Interviewer: The target is pyroglutamyl-peptidase I from Euphyllophyta.

Target sequence: MNKSSGISLLLGGAGPHRLAPQCEIHVGVNSGSSKFALERRAVNEATFLCPDQLGWQPQQIPVVLEDGGISRSRQTSLSTEAILKFLKKKGFDVVISDDAGRFVCNYVYYHSLRFAEQKGHKSLFVHVPLFSTIDEDTQMQFVATLFEAVASTC

Starting binder sequence: ERYVVLIPDIRPNADGRREAIFGVLVLRLENGRIERLDRYTVTLAEVAADEEEAEALVASGGARGDVSLDADHVRIRAYDPATGRIDRYVFRRR

The predicted pose of the binder on its target:
């Protein structure tokens, strides 16, 4: 099931003469935030604030049952510190976060990190504020710069 | 390499419910440099009861999926292969 996704970035990483492993960048909204956040990790717990579109609302259950307990975490292999430095140098208000929550964003990120580990790919999730908090033009500039930052630190 | 990136947003609609909005950014990465090729905004005509439901809907649509573009439409097929859930969205370009 290798299809292009709207949030895929293919980056080099194997060596000077080899195809790069795929790097996936996920962008999710956090309506309560005023800053961009680079999410360092996801946790193996699903505790949904409301039902999803299929009515599923787990409470304190593993995202991946065979992947250990709900306290297990998976971290991005990208250097969030290097990416942060690049973005701050460009003038963006960005932080590193260790808590992507236990809702749909964390659920997606945990699966993406597990898949990336299994395939030798990389994955990063970034939370962005509402457009009413940081306007769309600025967010588009941030995302373009983020792709550049990821490309330059791999 | 050409990438289509979705930047999610949420806003109230006229009915007091929530709409999902995507900034769509088309990029090219070449030799470690990014060139912005195109940008536009699409509205996902979904109705959510509150902010948490809207955030879940947006996260589902942006998680992992296929994006195709034609002259008039952006088609997004988002799915989670671990659970088999699939959402389909069609937006008018521009």
């Amino acid at each position: 099931m290798n299809k292009s996704s709207g949030i895929s970035l293919l980056l080099g990483g194997a060596g000077p003469h080899r195809l790069a492993p795929q790097c996936e960048i996920h962008v999710g909204v956090n309506s309560g935030s005023s800053k961009f956040a680079l999410e360092r990790r996801a946790v193996n717990e699903a505790t949904f604030l409301c039902p999803d579109q299929l009515g599923w609302q787990p409470q304190q259950i593993p995202v991946v049952l065979e992947d250990g307990g709900i306290s297990r975490s998976r971290q991005t292999s990208l250097s969030t510190e290097a990416i942060l430095k690049f973005l701050k140098k460009k003038g963006f208000d960005v932080v590193i976060s260790d808590d992507a929550g236990r809702f749909v964003c964390n659920y997606v990120y945990y699966h993406s990190l597990r898949f990336a580990e299994q395939k030798g790919h990389k994955s990063l999730f970034v939370h962005v504020p509402l457009f009413s908090t940081i306007d769309e033009d600025t967010q588009m500039q941030f995302v373009a710069t983020l792709f550049e930052a990821v490309a330059s630190t791999c | 390499e050409r990438y289509v990136v979705l930047i999610p947003d949420i806003r109230p609609n006229a009915d007091g419910r929530r709409e999902a909005i995507f900034g769509v950014l088309v990029l090219r990465l070449e030799n470690g440099r990014i060139e912005r090729l195109d940008r536009y905004t699409v509205t996902l005509a979904e109705v959510a009861a509150d902010e948490e439901e809207a955030e879940a809907l947006v996260a589902s649509g942006g998680a992992r999926g296929d994006v195709s573009l034609d002259a008039d439409h952006v088609r997004i097929r988002a799915y989670d292969p671990a659970t088999g859930r699939i959402d389909r969205y069609v937006f008018r370009r521009r």

Designer: Every structure and every change in binding discussed here is a computational prediction, and none has been confirmed by measurement.

Interviewer: The binder's Leu25, on its second strand, rests against the target's Met140 and Val143. What does Leu25Phe do?

Designer: Predicted affinity is essentially unchanged, so the parent sequence, the best design so far, stays. The phenylalanine keeps Met140 but trades Val143 for Glu136. As the binder resettles, its Leu27 leaves the target's Ala144 and Phe147 for Met140. The larger ring seems to redistribute the packing without improving it.

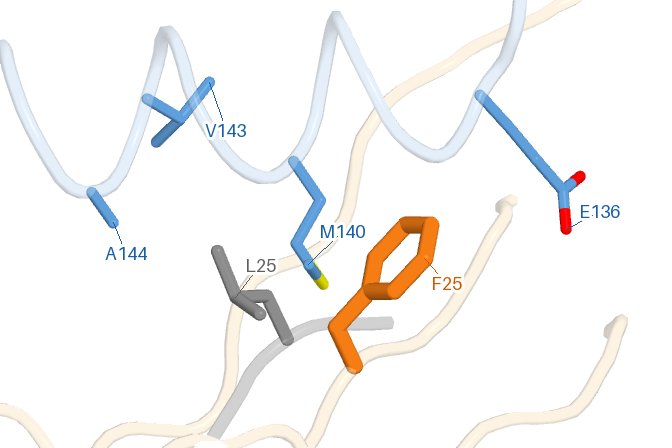
Leu25Phe, with the old side chain in gray, the new one in orange, and the target's Glu136, Met140, Val143 and Ala144 in blue. In every panel, a dashed line is a polar contact in that particular model; the text follows the consensus of the predictions, so the two can differ.

Interviewer: Binder Leu27 covers the target's Ala144 and Phe147, and binder Arg36 also meets Ala144. What about Leu27Ser with Arg36Glu?

Designer: Predicted binding is weaker, and the pair is dropped. Neither new residue holds on to the target, and binder Leu25 loses target Val143. A small polar serine probably covers this hydrophobic helix face poorly, and glutamate brings negative charge toward a helix that is already acidic. Either could be responsible.

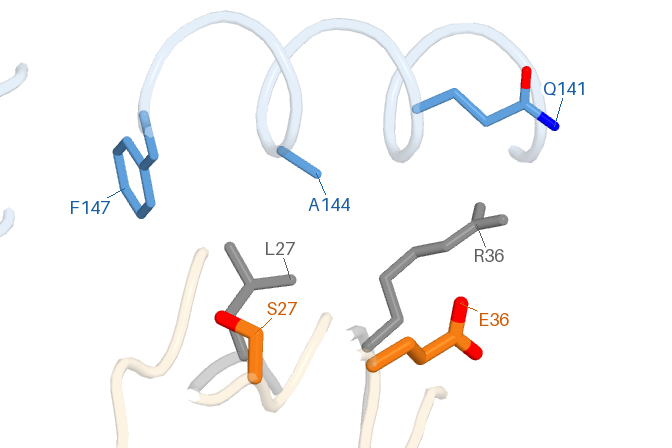
Leu27Ser and Arg36Glu, shown with the target's Gln141, Ala144 and Phe147.

Interviewer: On the binder's first strand, Ile7 nestles among the target's Phe131, Gln139, Met140 and Val143, while Ile10 touches target Val29. How do Ile7Tyr and Ile10Tyr fare together?

Designer: They are predicted to destabilize the complex severely and are discarded. The binder can no longer be placed reliably, so I can't describe new contacts. Sites that fit isoleucine may lack room for a large ring with a polar hydroxyl, though one tyrosine alone could be the problem.

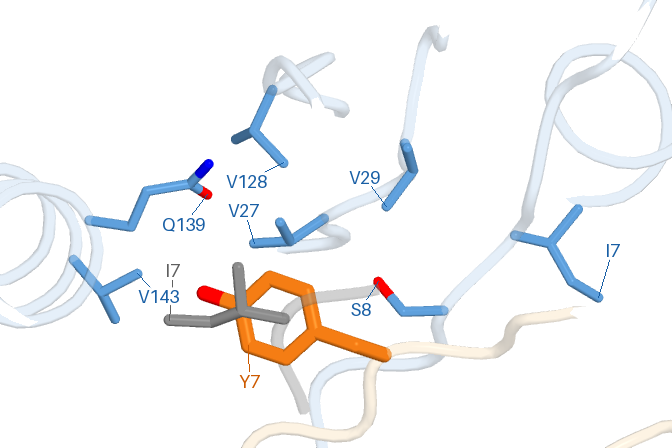
Ile7Tyr, with target residues including Val27, Val29, Val128, Gln139 and Val143.

Interviewer: Binder Arg85, on the sixth strand, forms a salt bridge with the target's Asp52 and leans on its Leu54. What happens with Arg85Glu?

Designer: The modelled interaction is about as strong as before, and the parent sequence stands. Glutamate gives up both contacts, while a shift brings binder Leu6 against target Leu9. The salt bridge appears dispensable, perhaps because exposed ion pairs gain little over contact with water.

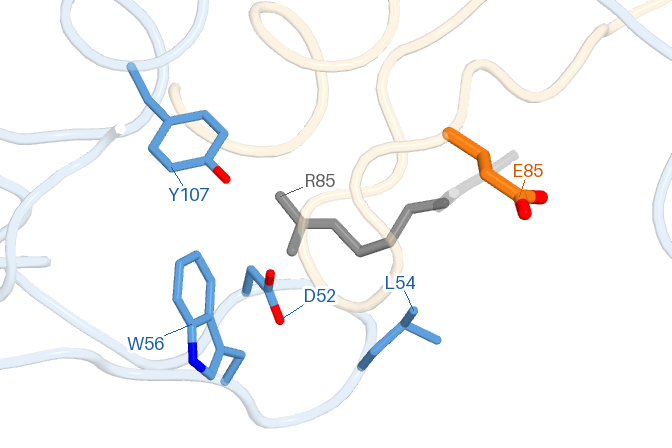
Arg85Glu, shown with the target's Asp52, Leu54, Trp56 and Tyr107.

Interviewer: Binder Leu6 grazes the target's Gly6, Ile7 and Val27, and Glu51, in the binder's helix, lies against target Ser31. What comes of Leu6Gln with Glu51Arg?

Designer: Predicted affinity decreases, so neither is kept. The glutamine only skims the target's Leu9, Leu11 and Val27, and the arginine loses Ser31. The binder also moves, separating its Ile34 from target Phe147. Polar glutamine may suit those nonpolar neighbors poorly, or arginine may fit badly beside the serine.

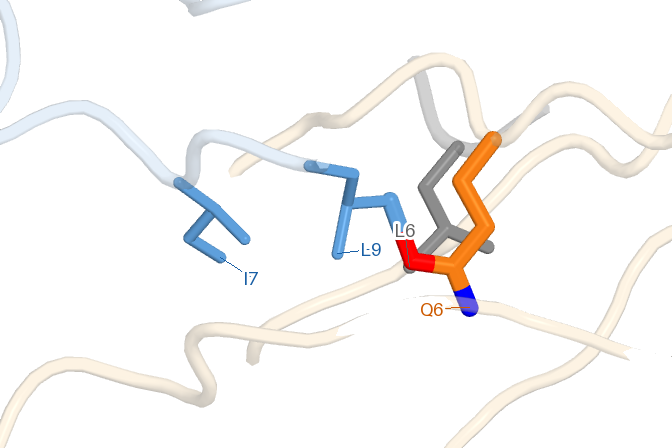
Leu6Gln, shown with the target's Ile7 and Leu9.

Interviewer: Binder Pro8 sits on the target strand running through Val27, Gly28 and Val29. Suppose Pro8Val is combined with Arg85Phe, which replaces the arginine that meets target Asp52 and Leu54?

Designer: Predicted binding is far weaker, with no trustworthy placement of the binder, and the variant is set aside. Since Arg85Glu is tolerated, I suspect the loss of proline, whose ring restrains the backbone and may fit closely over the target's glycine. Still, phenylalanine at 85 could cause trouble of its own.

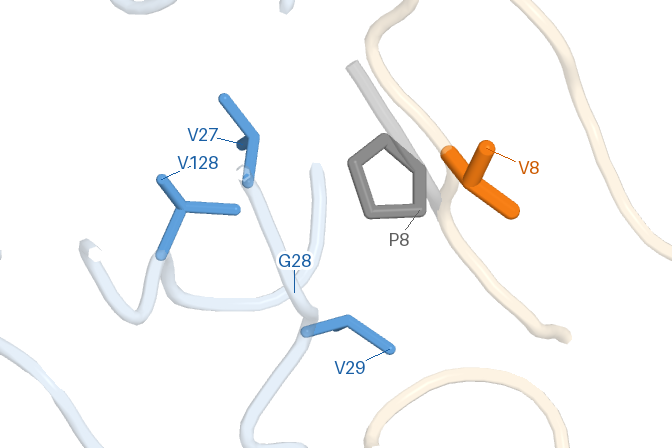
Pro8Val, overlaid on the parent's pose, with the target's Val27, Gly28, Val29 and Val128.

Interviewer: Asp66, on the binder's fourth strand, brushes the target's Lys3 and Ser4. What does Asp66His change?

Designer: It leaves predicted affinity about level and is not adopted. With the binder repositioned, histidine lightly touches target Ser8 instead. Such glancing contacts near the end of the target chain probably contribute little.

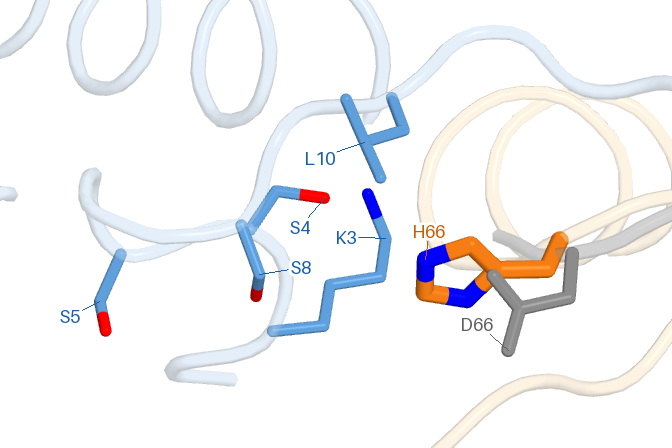
Asp66His, shown with the target's Lys3, Ser4, Ser5, Ser8 and Leu10.

Interviewer: Tyr40, on the binder's third strand, makes only faint contact with the target's Glu136 and Met140. And Tyr40Phe?

Designer: Predicted binding is much the same, so tyrosine stays. Phenylalanine keeps the same faint contacts despite some movement of the binder, suggesting that the hydroxyl does little for this interface.

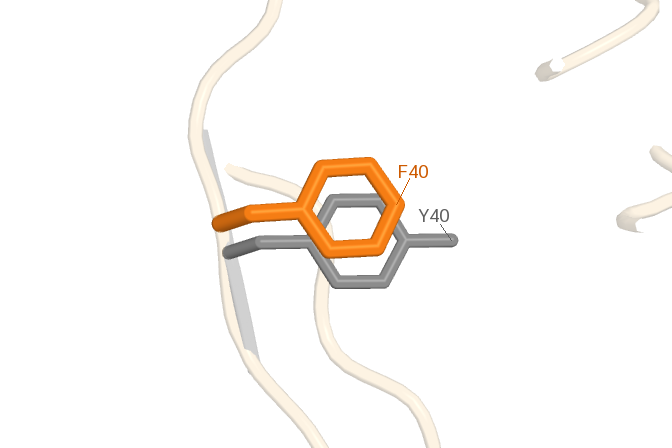
Tyr40Phe, with no target residue close enough to be drawn.

Interviewer: The binder's Glu1 just reaches the target's Leu10. What is the effect of Glu1Asp?

Designer: It is predicted neither to stabilize nor to destabilize the complex appreciably, and the parent sequence remains. Aspartate skims target Gly12, and binder Leu57 slips off target Gln53. Shortening a terminal side chain while keeping its charge probably matters little.

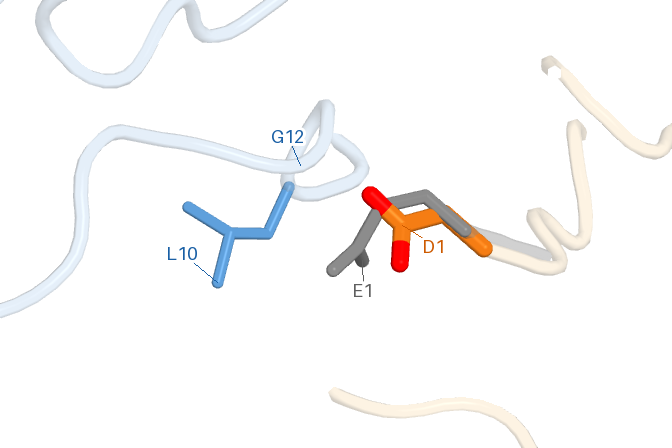
Glu1Asp, shown with the target's Leu10 and Gly12.

Interviewer: Binder Asp9 lies against the target's Phe131 and hydrogen-bonds to its backbone, while binder Arg36 meets target Ala144. How does Asp9Ser with Arg36Ile turn out?

Designer: Predicted affinity increases, and this variant becomes the parent sequence. Serine keeps both interactions with Phe131, and isoleucine still touches Ala144. In the adjusted pose, binder Ile10 reaches target Leu130, binder Tyr3 meets target Arg18, and binder Ser60 bonds to the backbone of target Gln53. Serine may supply the hydrogen bond without the cost of partly burying a charge, and isoleucine may suit the alanine's nonpolar surface. The gain can't be assigned to either alone.

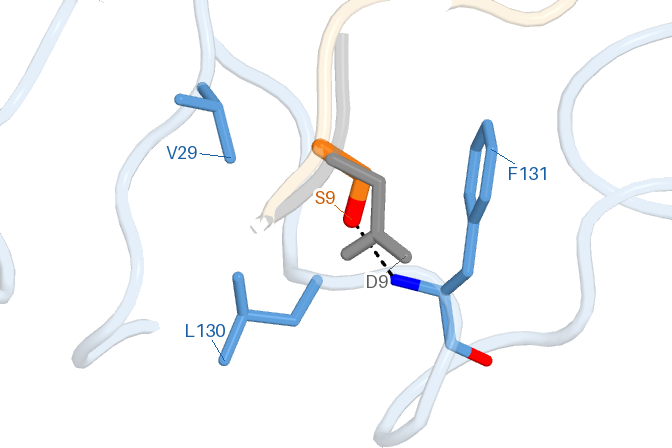
Asp9Ser, shown with the target's Val29, Leu130 and Phe131.

Interviewer: Val47, in a binder loop, has no lasting contact with the target. What does Val47Thr do?

Designer: The modelled interaction gets stronger, so the threonine joins Ser9 and Ile36 in the parent sequence. It makes no lasting contact either. The binder shifts so that its Tyr3 exchanges target Arg18 for Leu11, its Glu51 settles against target Ser31, and its Ser60 loses the bond to target Gln53. These contacts don't clearly explain the gain, which may come indirectly through the loop.

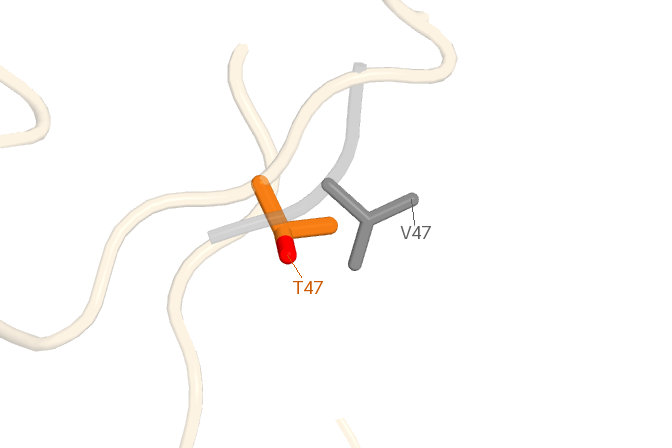
Val47Thr, with no target residue near enough to show.

Interviewer: Ala59, in the binder's helix, touches the target's Val104. What about Ala59Gln?

Designer: There is no real change in predicted binding, and alanine is retained. Glutamine keeps Val104 and extends to target Cys105, but binder Ala56 loses target Phe103. One contact may simply offset the other.

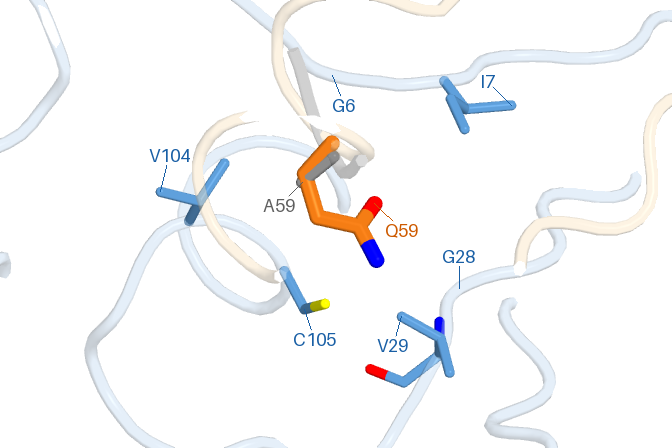
Ala59Gln, with target residues including Gly28, Val29, Val104 and Cys105.

Interviewer: Binder Glu35 and Ile76, on the third and fifth strands, don't engage the target. What happens with Glu35Arg and Ile76Val?

Designer: Predicted affinity holds steady, and the pair is not carried forward. Both positions remain out of contact. Binder Phe22 picks up target Ile7, and binder Arg33 forms a salt bridge with target Glu148, but these additions apparently bring no net benefit.

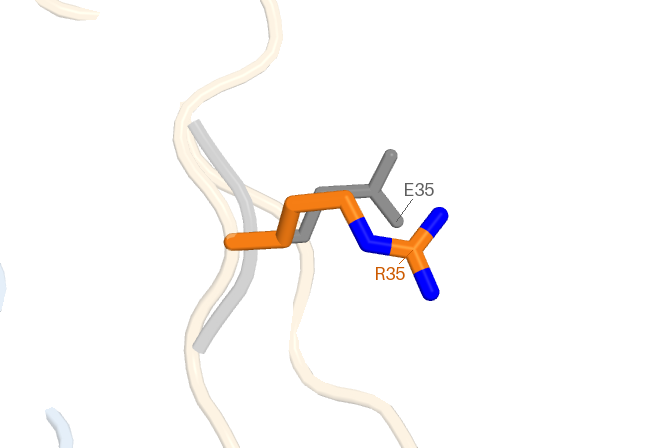
Glu35Arg, with no target residue within drawing range.

Interviewer: In the binder's helix, Leu57 now has no consistent target partner, and Ser60 grazes target Gln53. How do Leu57Arg and Ser60Val fare?

Designer: Together they are predicted to destabilize the complex, so the parent sequence stays. The binder moves, leaving arginine brushing Gln53 and valine brushing the target's Ser8 and Leu9. Such light contacts explain little. Valine is a poor helix former, but its role isn't isolated.

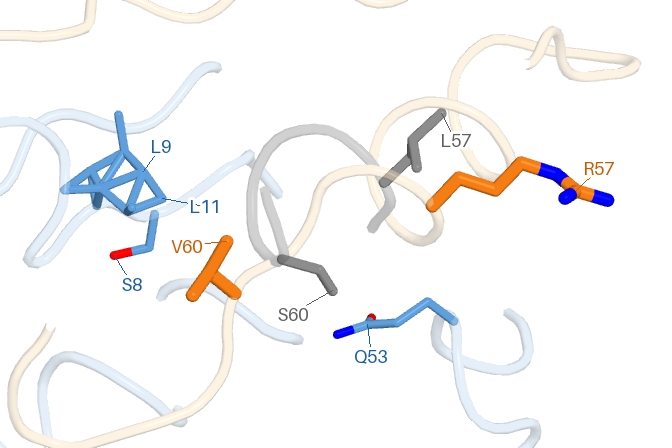
Ser60Val and Leu57Arg, shown with the target's Ser8, Leu9, Leu11 and Gln53.

Interviewer: Binder Asp15, in a loop, and Asp87, on the sixth strand, both lack stable target contacts. What of Asp15Ala with Asp87Glu?

Designer: The modelled interaction is about the same, and neither is adopted. The replacements also stay clear of the target, which probably explains why removing one charge and lengthening another side chain has so little effect.

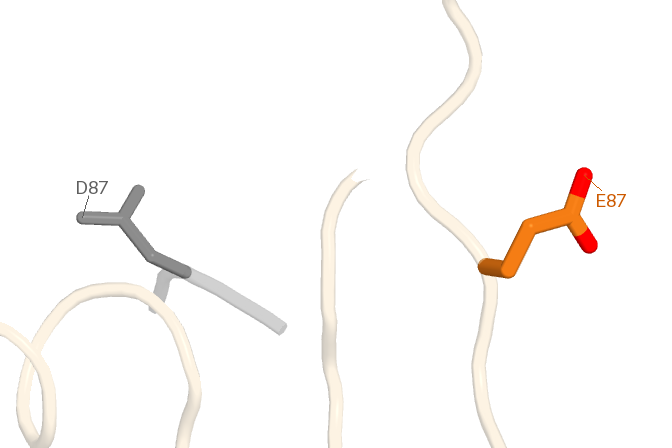
Asp87Glu, with the parent overlaid on the variant's pose and no target residue close enough to draw.

Interviewer: Glu53 and Ser60, in the binder's helix, lightly touch the target's Cys50 and Gln53, respectively. What follows from Glu53Arg with Ser60Arg?

Designer: Predicted binding is weaker, and the parent sequence is kept. Neither arginine finds a steady partner, and binder Glu51 comes away from target Ser31. The added bulk and positive charge may displace the helix. Both variants that replace Ser60 lose ground, but each carries a second mutation.

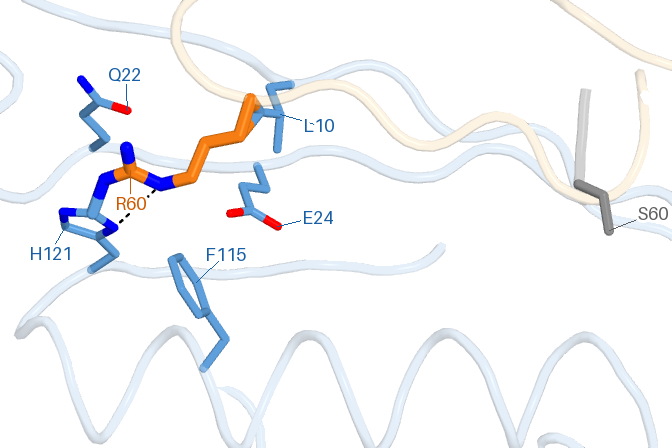
Ser60Arg, with the parent overlaid on the variant's pose and the target's Leu10, Gln22, Glu24, Phe115 and His121 drawn.

Interviewer: Binder Val67, on the fourth strand, makes no regular target contact, and neither does Asp87. What about Val67Ala with Asp87Glu?

Designer: Predicted affinity hardly moves, so the parent sequence is unchanged. Neither new residue engages the target, although a shift takes binder Ala56 off target Phe103. These positions seem to have little influence on the interface.

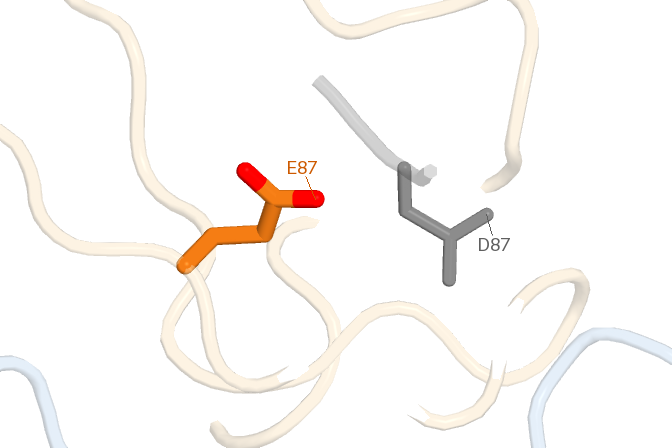
Asp87Glu, with the parent superimposed on this variant's pose and no target residue near enough to show.

Interviewer: Which design is best overall?

Designer: The one carrying Asp9Ser, Arg36Ile and Val47Thr. Its predicted binding is far stronger than the starting design's, and its interface is modelled with confidence.

Final binder sequence: ERYVVLIPSIRPNADGRREAIFGVLVLRLENGRIEILDRYTVTLAETAADEEEAEALVASGGARGDVSLDADHVRIRAYDPATGRIDRYVFRRR

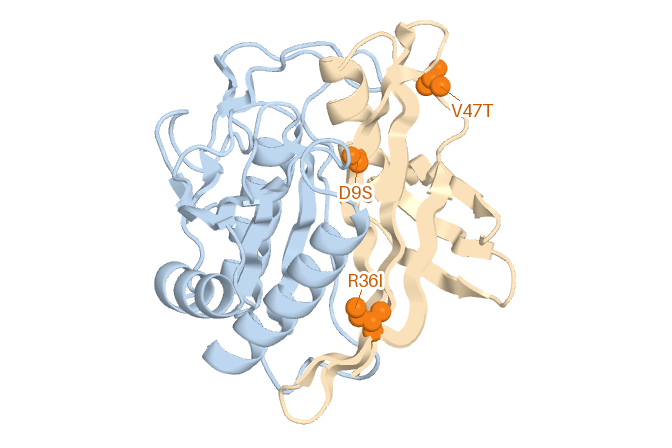
The whole final complex, with the target in pale blue, the binder in pale orange, and the side chains that differ from the start as orange spheres.

Interviewer: What does this target want from a binder?

Designer: The predictions favor hydrophobic coverage of the target helix bearing Met140, Val143, Ala144 and Phe147, supplied by binder Tyr3, Val5, Ile7, Leu25, Leu27, Ile34 and Ile36. They also favor compact side chains along the binder's first strand: Pro8 over the target's Val27 to Val29, Ser9 bonding to the backbone of target Phe131, and Ile10 against target Val29 and Leu130.

Polar contacts border that core in the model. Binder Arg39 pairs with target Asp137, binder Thr41 bonds to target Glu136, and binder Glu51 and Glu55 bond to target Ser31. Of these, only Glu51 is mutated here, so their individual value is uncertain. Threonine is favored at binder position 47 without touching the target, while extra salt bridges at the rim seem to add little.

The predictions argue against tyrosines at binder positions 7 and 10, replacing Pro8, polar residues at 6 and 27, glutamate at 36, valine at 60, and arginine at helix positions 51, 53, 57 and 60. Each warning comes from paired mutations, so it applies most firmly to those combinations.